# Tuning a minibinder against PhoU

The target is PhoU, an accessory protein of the phosphate-specific transport system in Pseudomonadota. The site is a largely helical surface where a hydrophobic patch lies between acidic and basic side chains.

Target sequence: MENGDHILQSYDQELEEIRSKALEMGGLVEKQVSNALQAVLERDVELGEHVASSDADINELEVEIDEECASIIARRQPAAGDLRLLLSIIKITTDLERIGDEAEQIGLYASQLGNHVSNQGMSAQLRHLGELAHSLLKLALDAFARMDDEQAMDVAKKSRRVSREFDDLSRILITHMMDDTRNIKNALRVIWCARAFERIGNHSTNICEFVIYRVKGKDIRHTSLKKIRKKLYPETLKDKKSDDE

Starting minibinder, 63 residues: MKKVEARILKVENSRGTRYFVYLVDVDDDDEPIFGVVIFGDEEISEEDVLEEARRLKREYENR

Computed backbone of the complex, before any changes:
């Protein structure tokens, strides 16, 4: 449709619209993760089946963002900070789509587990891992919304806890399978849920790295977080005593 | 004179494949300079996209 008023739309408005759509997509994906966690923990087969199906609004936003980013690059030939923004949004949108895929898998596994999850120790650890992953996603999206690279860096540091908690839970579930082979199928499904939550945490860390890239112009995926923090925020080097690495 | 490198960001979704090909300033922490979009289809291979990335770098370096 010809859009005479849209021809007069400023470049800044186009960039803000894309950012707003990415945030809207983030909110939908965050809710999908929340529902996936609830389905697995409450053994809610119907909610699991609902989460396992694709979300049309999420898919539409992904397509719109990709098309608008491509259009702006082709028409405006953005440079420097504006190109950083568009590249960051494309990368964040890619990670959000991956997070949505993981949430759909968790929903599928929840529907398959049904009422068979009986080990309270396993449920408590899965709950903690899922809540950690969901919390990292929420904090990453908040950092993106506010372009808060300090918060993004803090969130990115926490990804190792997600991996450690997944490893710990996996070892316990393997022991559970060895103690009673009748538990193997359900223990595997719990491991697959835990793996999906770990991946959600990792993608949330990627989102934070792209927030830092947008603000500081540094791609940190191949450099240690301590070295990047020293380079980007030299005045904060002395403020951390961490029992993590 | 900037030392530039080409980067490729591949995006796949329900509308197909997009390649965002862009140049970065290596000496300025990979600050992006400019980019183009290539729409993937059966006629455009990843090798074609790599060649376009090399072409953009050569073109910039010859300015």
């Amino acid at each position: 449709m010809e859009n005479g008023d849209h021809i007069l739309q400023s470049y800044d408005q186009e960039l803000e619209e894309i950012r707003s759509k990415a945030l809207e997509m983030g909110g939908l994906v965050e809710k999908q993760v929340s529902n996936a966690l609830q389905a697995v923990l409450e053994r809610d087969v119907e909610l699991g089946e609902h989460v396992a199906s694709s979300d049309a609004d999420i898919n539409e936003l992904e397509v719109e963002i990709d098309e608008e980013c491509a259009s702006i690059i082709a028409r405006r030939q953005p440079a420097a900070g504006d190109l950083r923004l568009l590249l960051s949004i494309i990368k964040i949108t890619t990670d959000l789509e991956r997070i949505g895929d993981e949430a759909e898998q968790i929903g599928l596994y929840a529907s398959q587990l049904g009422n068979h999850v009986s080990n309270q120790g396993m449920s408590a650890q899965l709950r903690h891992l899922g809540e950690l992953a969901h919390s990292l996603l929420k904090l990453a999206l908040d950092a993106f919304a506010r372009m808060d690279d300090e918060q993004a860096m803090d969130v990115a540091k926490k990804s190792r806890r997600v991996s450690r908690e997944f490893d710990d839970l996996s070892r316990i579930l393997i022991t559970h399978m060895m103690d009673d082979t009748r538990n193997i199928k359900n223990a595997l499904r719990v491991i697959w849920c835990a793996r999906a939550f770990e991946r959600i945490g990792n993608h949330s860390t990627n989102i934070c790295e792209f927030v830092i890239y947008r603000v500081k112009g540094k791609d940190i995926r191949h450099t240690s977080l301590k070295k990047i923090r020293k380079k980007l925020y030299p005045e904060t080097l002395k403020d951390k005593k961490s029992d993590d690495e | 004179m900037k030392k530039v490198e080409a980067r490729i960001l591949k995006v796949e979704n329900s509308r197909g494949t997009r390649y965002f090909v862009y140049l970065v300033d290596v000496d300025d922490d990979d600050e992006p300079i400019f980019g183009v979009v290539i729409f993937g289809d059966e006629e455009i291979s990843e090798e074609d996209v790599l060649e376009e990335a090399r072409r953009l770098k050569r073109e910039y370096e010859n300015r």

Every structure and binding outcome here is a computer prediction, not a measurement. Each mutant is built on the best design so far and compared with it, and all mutations are in the binder.

## 1. R15M and D29T

What happens when two charged loop residues become neutral?

Result: The mutant is predicted to bind worse and is dropped. Binder R15 lay against target V63 and formed a salt bridge with E67, while D29 had no stable contact. Methionine cannot pair with a carboxylate, which may matter, but the mutant's placement is too uncertain to tell.

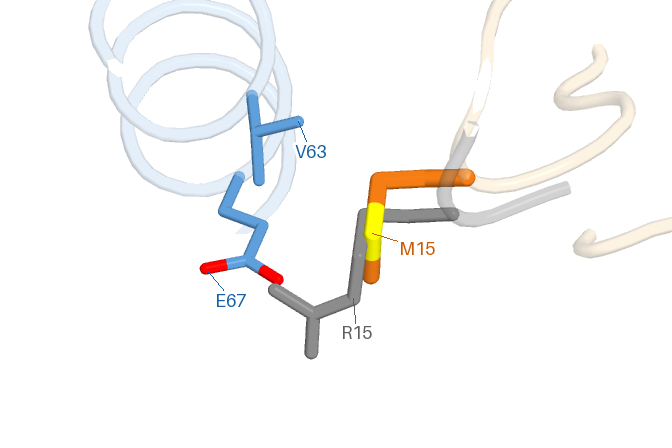
R15M near target V63 and E67, with the old side chain gray, the new one orange and target residues blue. The close-ups each come from a single predicted structure, whose polar contacts are dashed; the text goes by what most predictions agree on, which may be fewer bonds.

## 2. L9M and R15Y

How do methionine in strand 1 and tyrosine in the following loop fare?

Result: Predicted binding is worse, with no reliable pose, so the starting design stays. Binder L9 rested on target I90 and K91. Flexible methionine may fit there less snugly, and tyrosine again removes the charge at position 15.

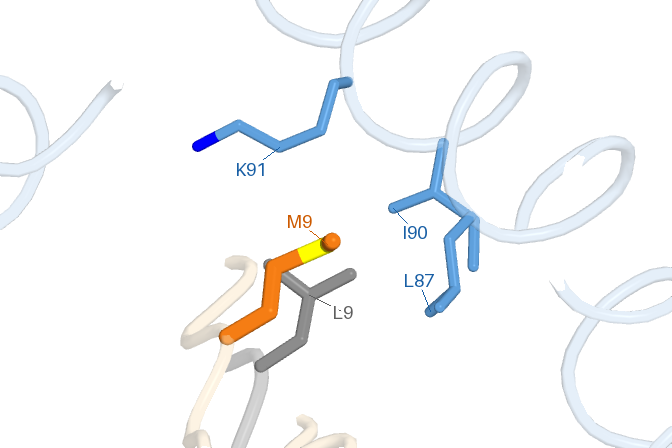
L9M beside target L87, I90 and K91.

## 3. N13S and E31L

What about a smaller loop residue together with leucine in strand 3?

Result: This pair is also predicted to bind worse and is discarded. Binder N13 touched target E62, and E31 paired with target R84. Leucine cannot make that salt bridge, a plausible cost, although no dependable pose emerges to confirm it.

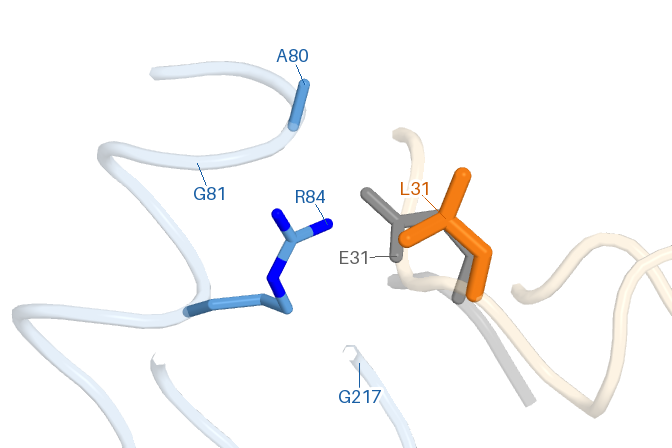
E31L with target A80, G81, R84 and G217.

## 4. F20Y and L50Q

Does it matter if strand 2 gains a hydroxyl and the helix a glutamine?

Result: The mutant is predicted to bind better, and both mutations carry forward. Binder Y20 keeps phenylalanine's packing on target A70, I73 and I90 and adds hydrogen bonds to the side chain and backbone of D66. Tyrosine seems suited to this border between hydrophobic and acidic surface. Position 50 has no lasting contact either way, making F20Y the likelier cause, though it is not tested alone.

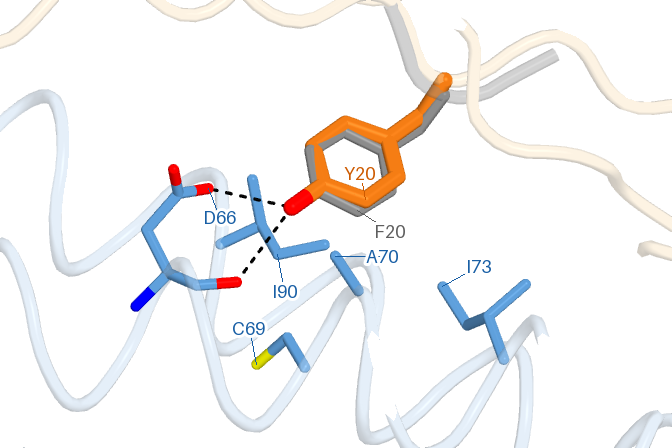
F20Y among target D66, C69, A70, I73 and I90.

## 5. R18Q and V36A

What follows from glutamine in strand 2 and alanine in a loop?

Result: Binding is predicted to be worse, and neither is kept. Binder R18 packed on target D66 and A70, making a salt bridge with D66 and a hydrogen bond to its backbone. Shorter, neutral glutamine only grazes them, and binder Y20 loses its bond to the D66 side chain, suggesting that the two residues work together. Position 36 only brushes target I73, before and after.

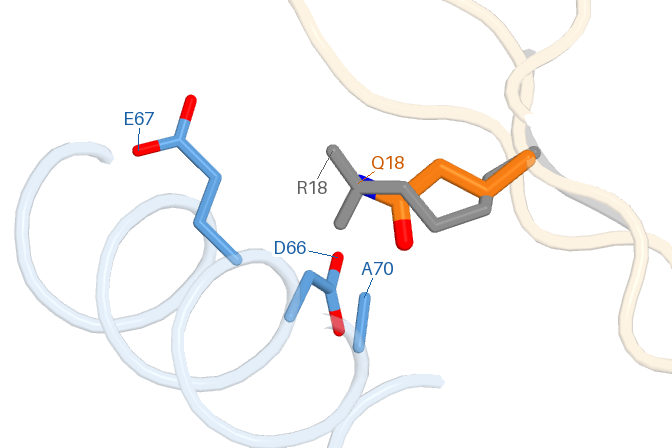
R18Q facing target D66, E67 and A70.

## 6. N13R and Y20D

How does the binder respond to a basic loop residue and an acidic one in strand 2?

Result: It is predicted to bind far worse, and the mutant is set aside without a credible pose. Aspartate removes the binder's Y20 ring and would put negative charge near target D66. Arginine might also crowd the spot where binder N13 met target E62.

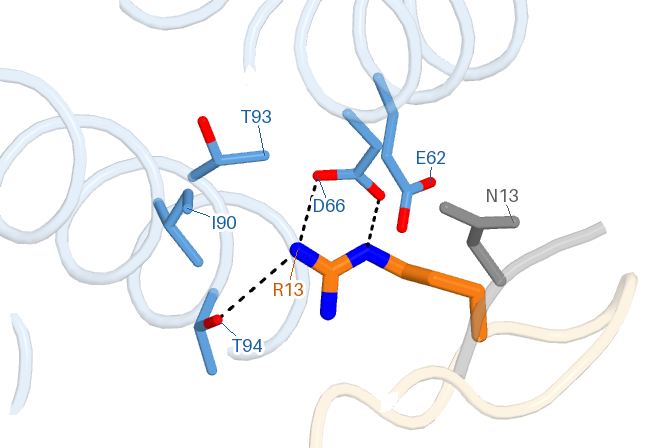
N13R with target E62, D66, I90, T93 and T94.

## 7. R18Q and P32Y

What if glutamine at 18 comes with tyrosine in strand 3?

Result: Far worse binding is predicted, so both are dropped, and the pose is uncertain. Binder P32 nestled against target L83, R84 and L87, where tyrosine may be too bulky. R18Q also gives up the charge pairing with target D66, so the loss cannot be assigned to P32Y alone.

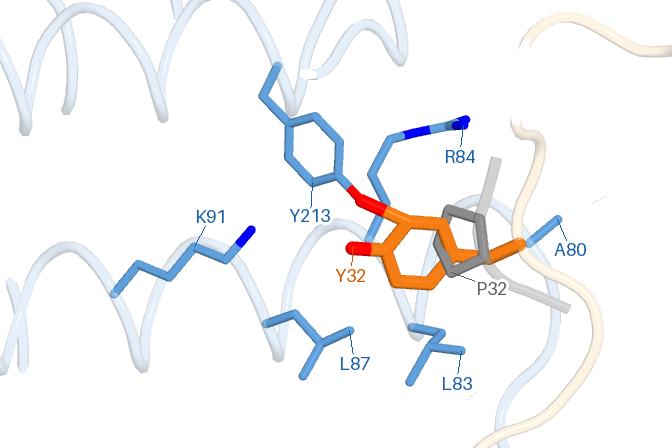
P32Y with target A80, L83, R84, L87, K91 and Y213.

## 8. Y20H and V36L

What do a different ring at 20 and a longer side chain at 36 do?

Result: The mutant is predicted to bind worse and is not retained. Binder H20 still meets target A70 and I90 but loses the I73 packing and the hydrogen bonds to D66, probably for lack of reach. Binder L36, like valine, only skims target I73.

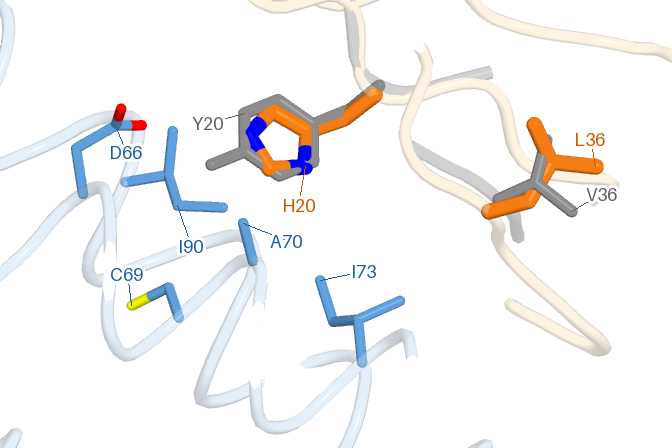
Y20H and V36L with target D66, C69, A70, I73 and I90.

## 9. D29G and E52N

What happens when a loop and the helix each lose an acidic residue?

Result: Predicted binding is better, and this becomes the best design so far. Binder D29 had by now formed a salt bridge with target K216, whereas glycine only brushes K218 and D219. Position 52 makes no persistent contact. The contacts do not explain the gain, though glycine may let the loop relax.

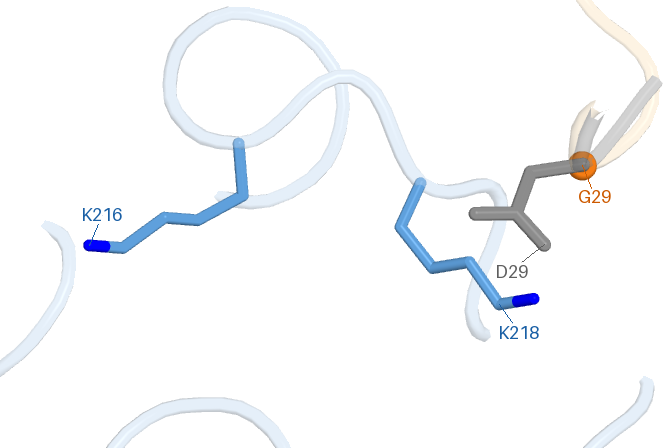
D29G near target K216 and K218.

## 10. N13R and Y20M

How does arginine at 13 fare alongside methionine at 20?

Result: This combination is predicted to bind far worse and is abandoned, with no trustworthy pose. Methionine is hydrophobic but lacks the ring and hydroxyl that binder Y20 offered the target. N13 was resting on target V63, and since N13R appears in mutant 6 too, it could contribute to both losses.

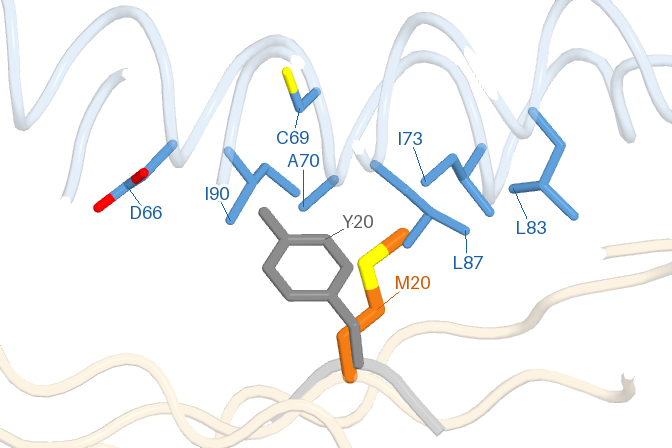
Y20M with target D66, C69, A70, I73, L83, L87 and I90.

## 11. R15E, R18Y, Y20P and Y22L

What comes of changing three strand 2 residues and the preceding loop?

Result: The prediction is far worse binding, and all four are dropped. The binder adopts a different pose in which none of these positions holds a contact. Gone are the salt bridges to target D66 and E67, the Y20 interactions, and binder Y22's packing on target L87. Proline may also disrupt the strand.

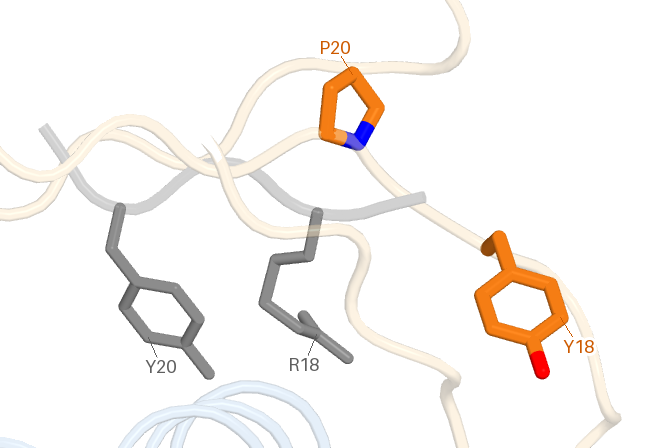
Y20P and R18Y, with the old binder overlaid on the new pose and no target residue near enough to draw.

## 12. E12R and F34R

What do arginines in strand 1 and a loop bring?

Result: The mutant is predicted to bind better, and both are adopted. Binder F34 hardly reached target L83, but R34 lies against target Q77 and hydrogen-bonds to its backbone. Long, polar arginine plausibly suits this target loop. Position 12 only grazes target E62, although reversing its charge could help there.

The interface also rearranges. Binder V36 now packs on target I73 and L83, and binder I38 on A70. Binder V37 leaves target A70 and I73, and P32 loses a backbone hydrogen bond with target A80.

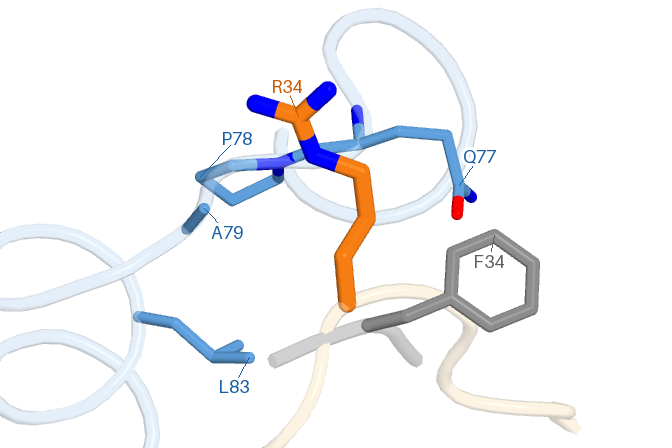
F34R with target Q77, P78, A79 and L83.

## 13. G29D and E46Y

What if aspartate returns to loop position 29 while the helix gains tyrosine?

Result: Binding is predicted to be worse, so both are left behind. The backbone of binder G29 was hydrogen-bonded to target R84, whereas aspartate makes no stable contact. The pose shifts, with binder V37 regaining its packing and V11 and V36 losing theirs. Position 46 holds no contact either way, so this and mutant 9 together suggest a preference for glycine at 29.

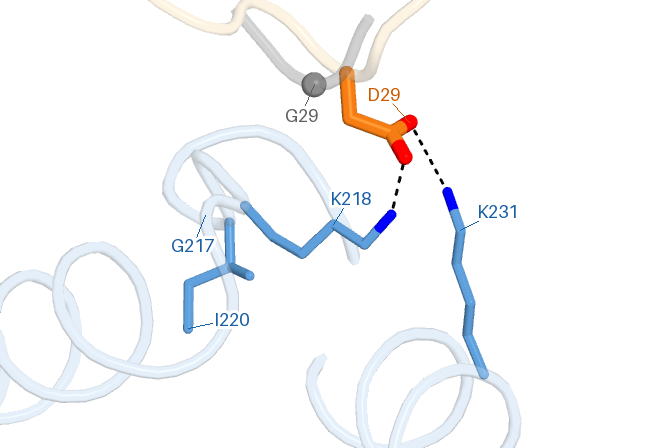
G29D with target G217, K218, I220 and K231.

## 14. R15K, E43D, N52R and E59D

How do two loop mutations and two helix mutations play out together?

Result: Better binding is predicted, and all four carry forward. Binder K15 stays on target V63 but loses the salt bridge to E67, which therefore seems dispensable. The other three have no consistent target contact, leaving the gain unexplained.

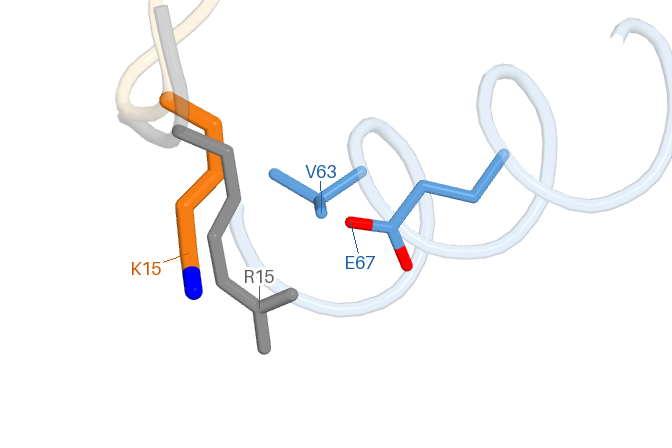
R15K beside target V63 and E67.

## 15. S14A and F39D

What is the effect of alanine in a loop and aspartate in strand 4?

Result: Predicted binding is about the same, so the best design so far stands. Position 14 still just brushes target V63, and 39 makes no lasting contact. Elsewhere, binder R34 leaves target Q77 and A79, while Y22 gains a hydrogen bond to target K91 and P32 one to A80. These changes may offset each other.

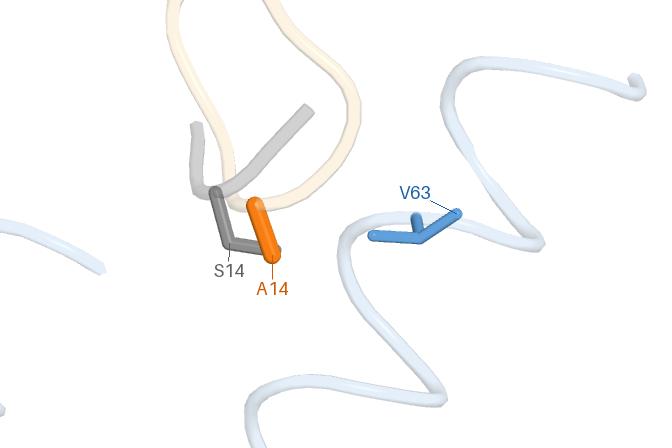
S14A near target V63.

## 16. S14A and V36I

What if the same alanine accompanies isoleucine at loop position 36?

Result: The mutant is predicted to bind far worse and is discarded. Binder V36 packed on target I73 and L83, but the larger isoleucine only skims I73. Binder V11, N13 and R18 also lose packing, though N13 gains a hydrogen bond to target D66. S14A was tolerated in mutant 15, so suspicion falls on V36I and a tight space.

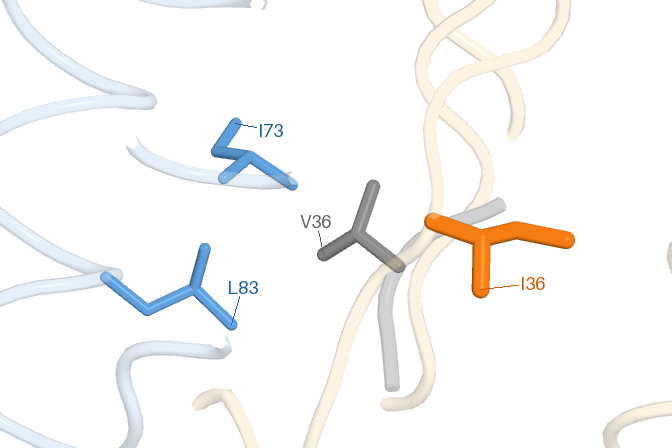
V36I with target I73 and L83.

## 17. Y22Q and I33V

How do glutamine in strand 2 and a smaller loop residue fare?

Result: Predicted binding is far worse, no convincing pose remains, and neither is kept. Binder Y22 covered target L87, while I33 made only glancing contact with L83. Replacing the ring with a polar amide seems the likelier cost.

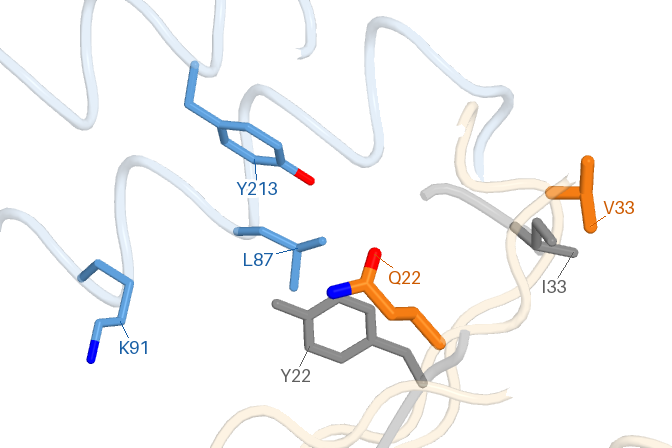
Y22Q and I33V with target L87, K91 and Y213.

## What PhoU wants from a binder

The best design overall is mutant 14, which has a confidently modelled interface and is predicted to bind far better than the start. It carries E12R, R15K, F20Y, D29G, F34R, E43D, L50Q, E52R and E59D.

Final sequence: MKKVEARILKVRNSKGTRYYVYLVDVDDGDEPIRGVVIFGDEDISEEDVQERARRLKRDYENR

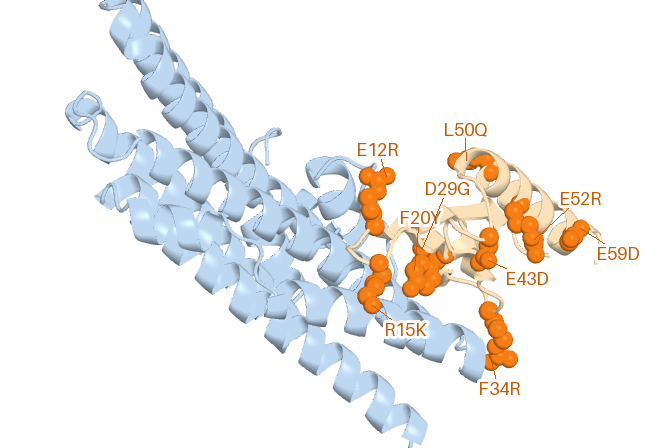
The final complex, with the target pale blue, the binder pale orange and side chains that differ from the start as orange spheres.

The predictions favor close-fitting hydrophobic side chains over target A70, I73, L83, L87 and I90, supplied by binder L9, Y20, Y22, P32, V36 and I38. Around that patch they favor matched polar partners: the Y20 hydroxyl and R18 for target D66, binder E31 for target R84, and binder R34 for the backbone of target Q77. They also lean toward glycine at binder position 29, and toward small N13 and basic K15 by target E62 and V63.

They disfavor replacing either tyrosine, neutralizing R18 or E31, and adding bulk at 13, 32 or 36. Because mutations always came in groups, each of these preferences remains an inference.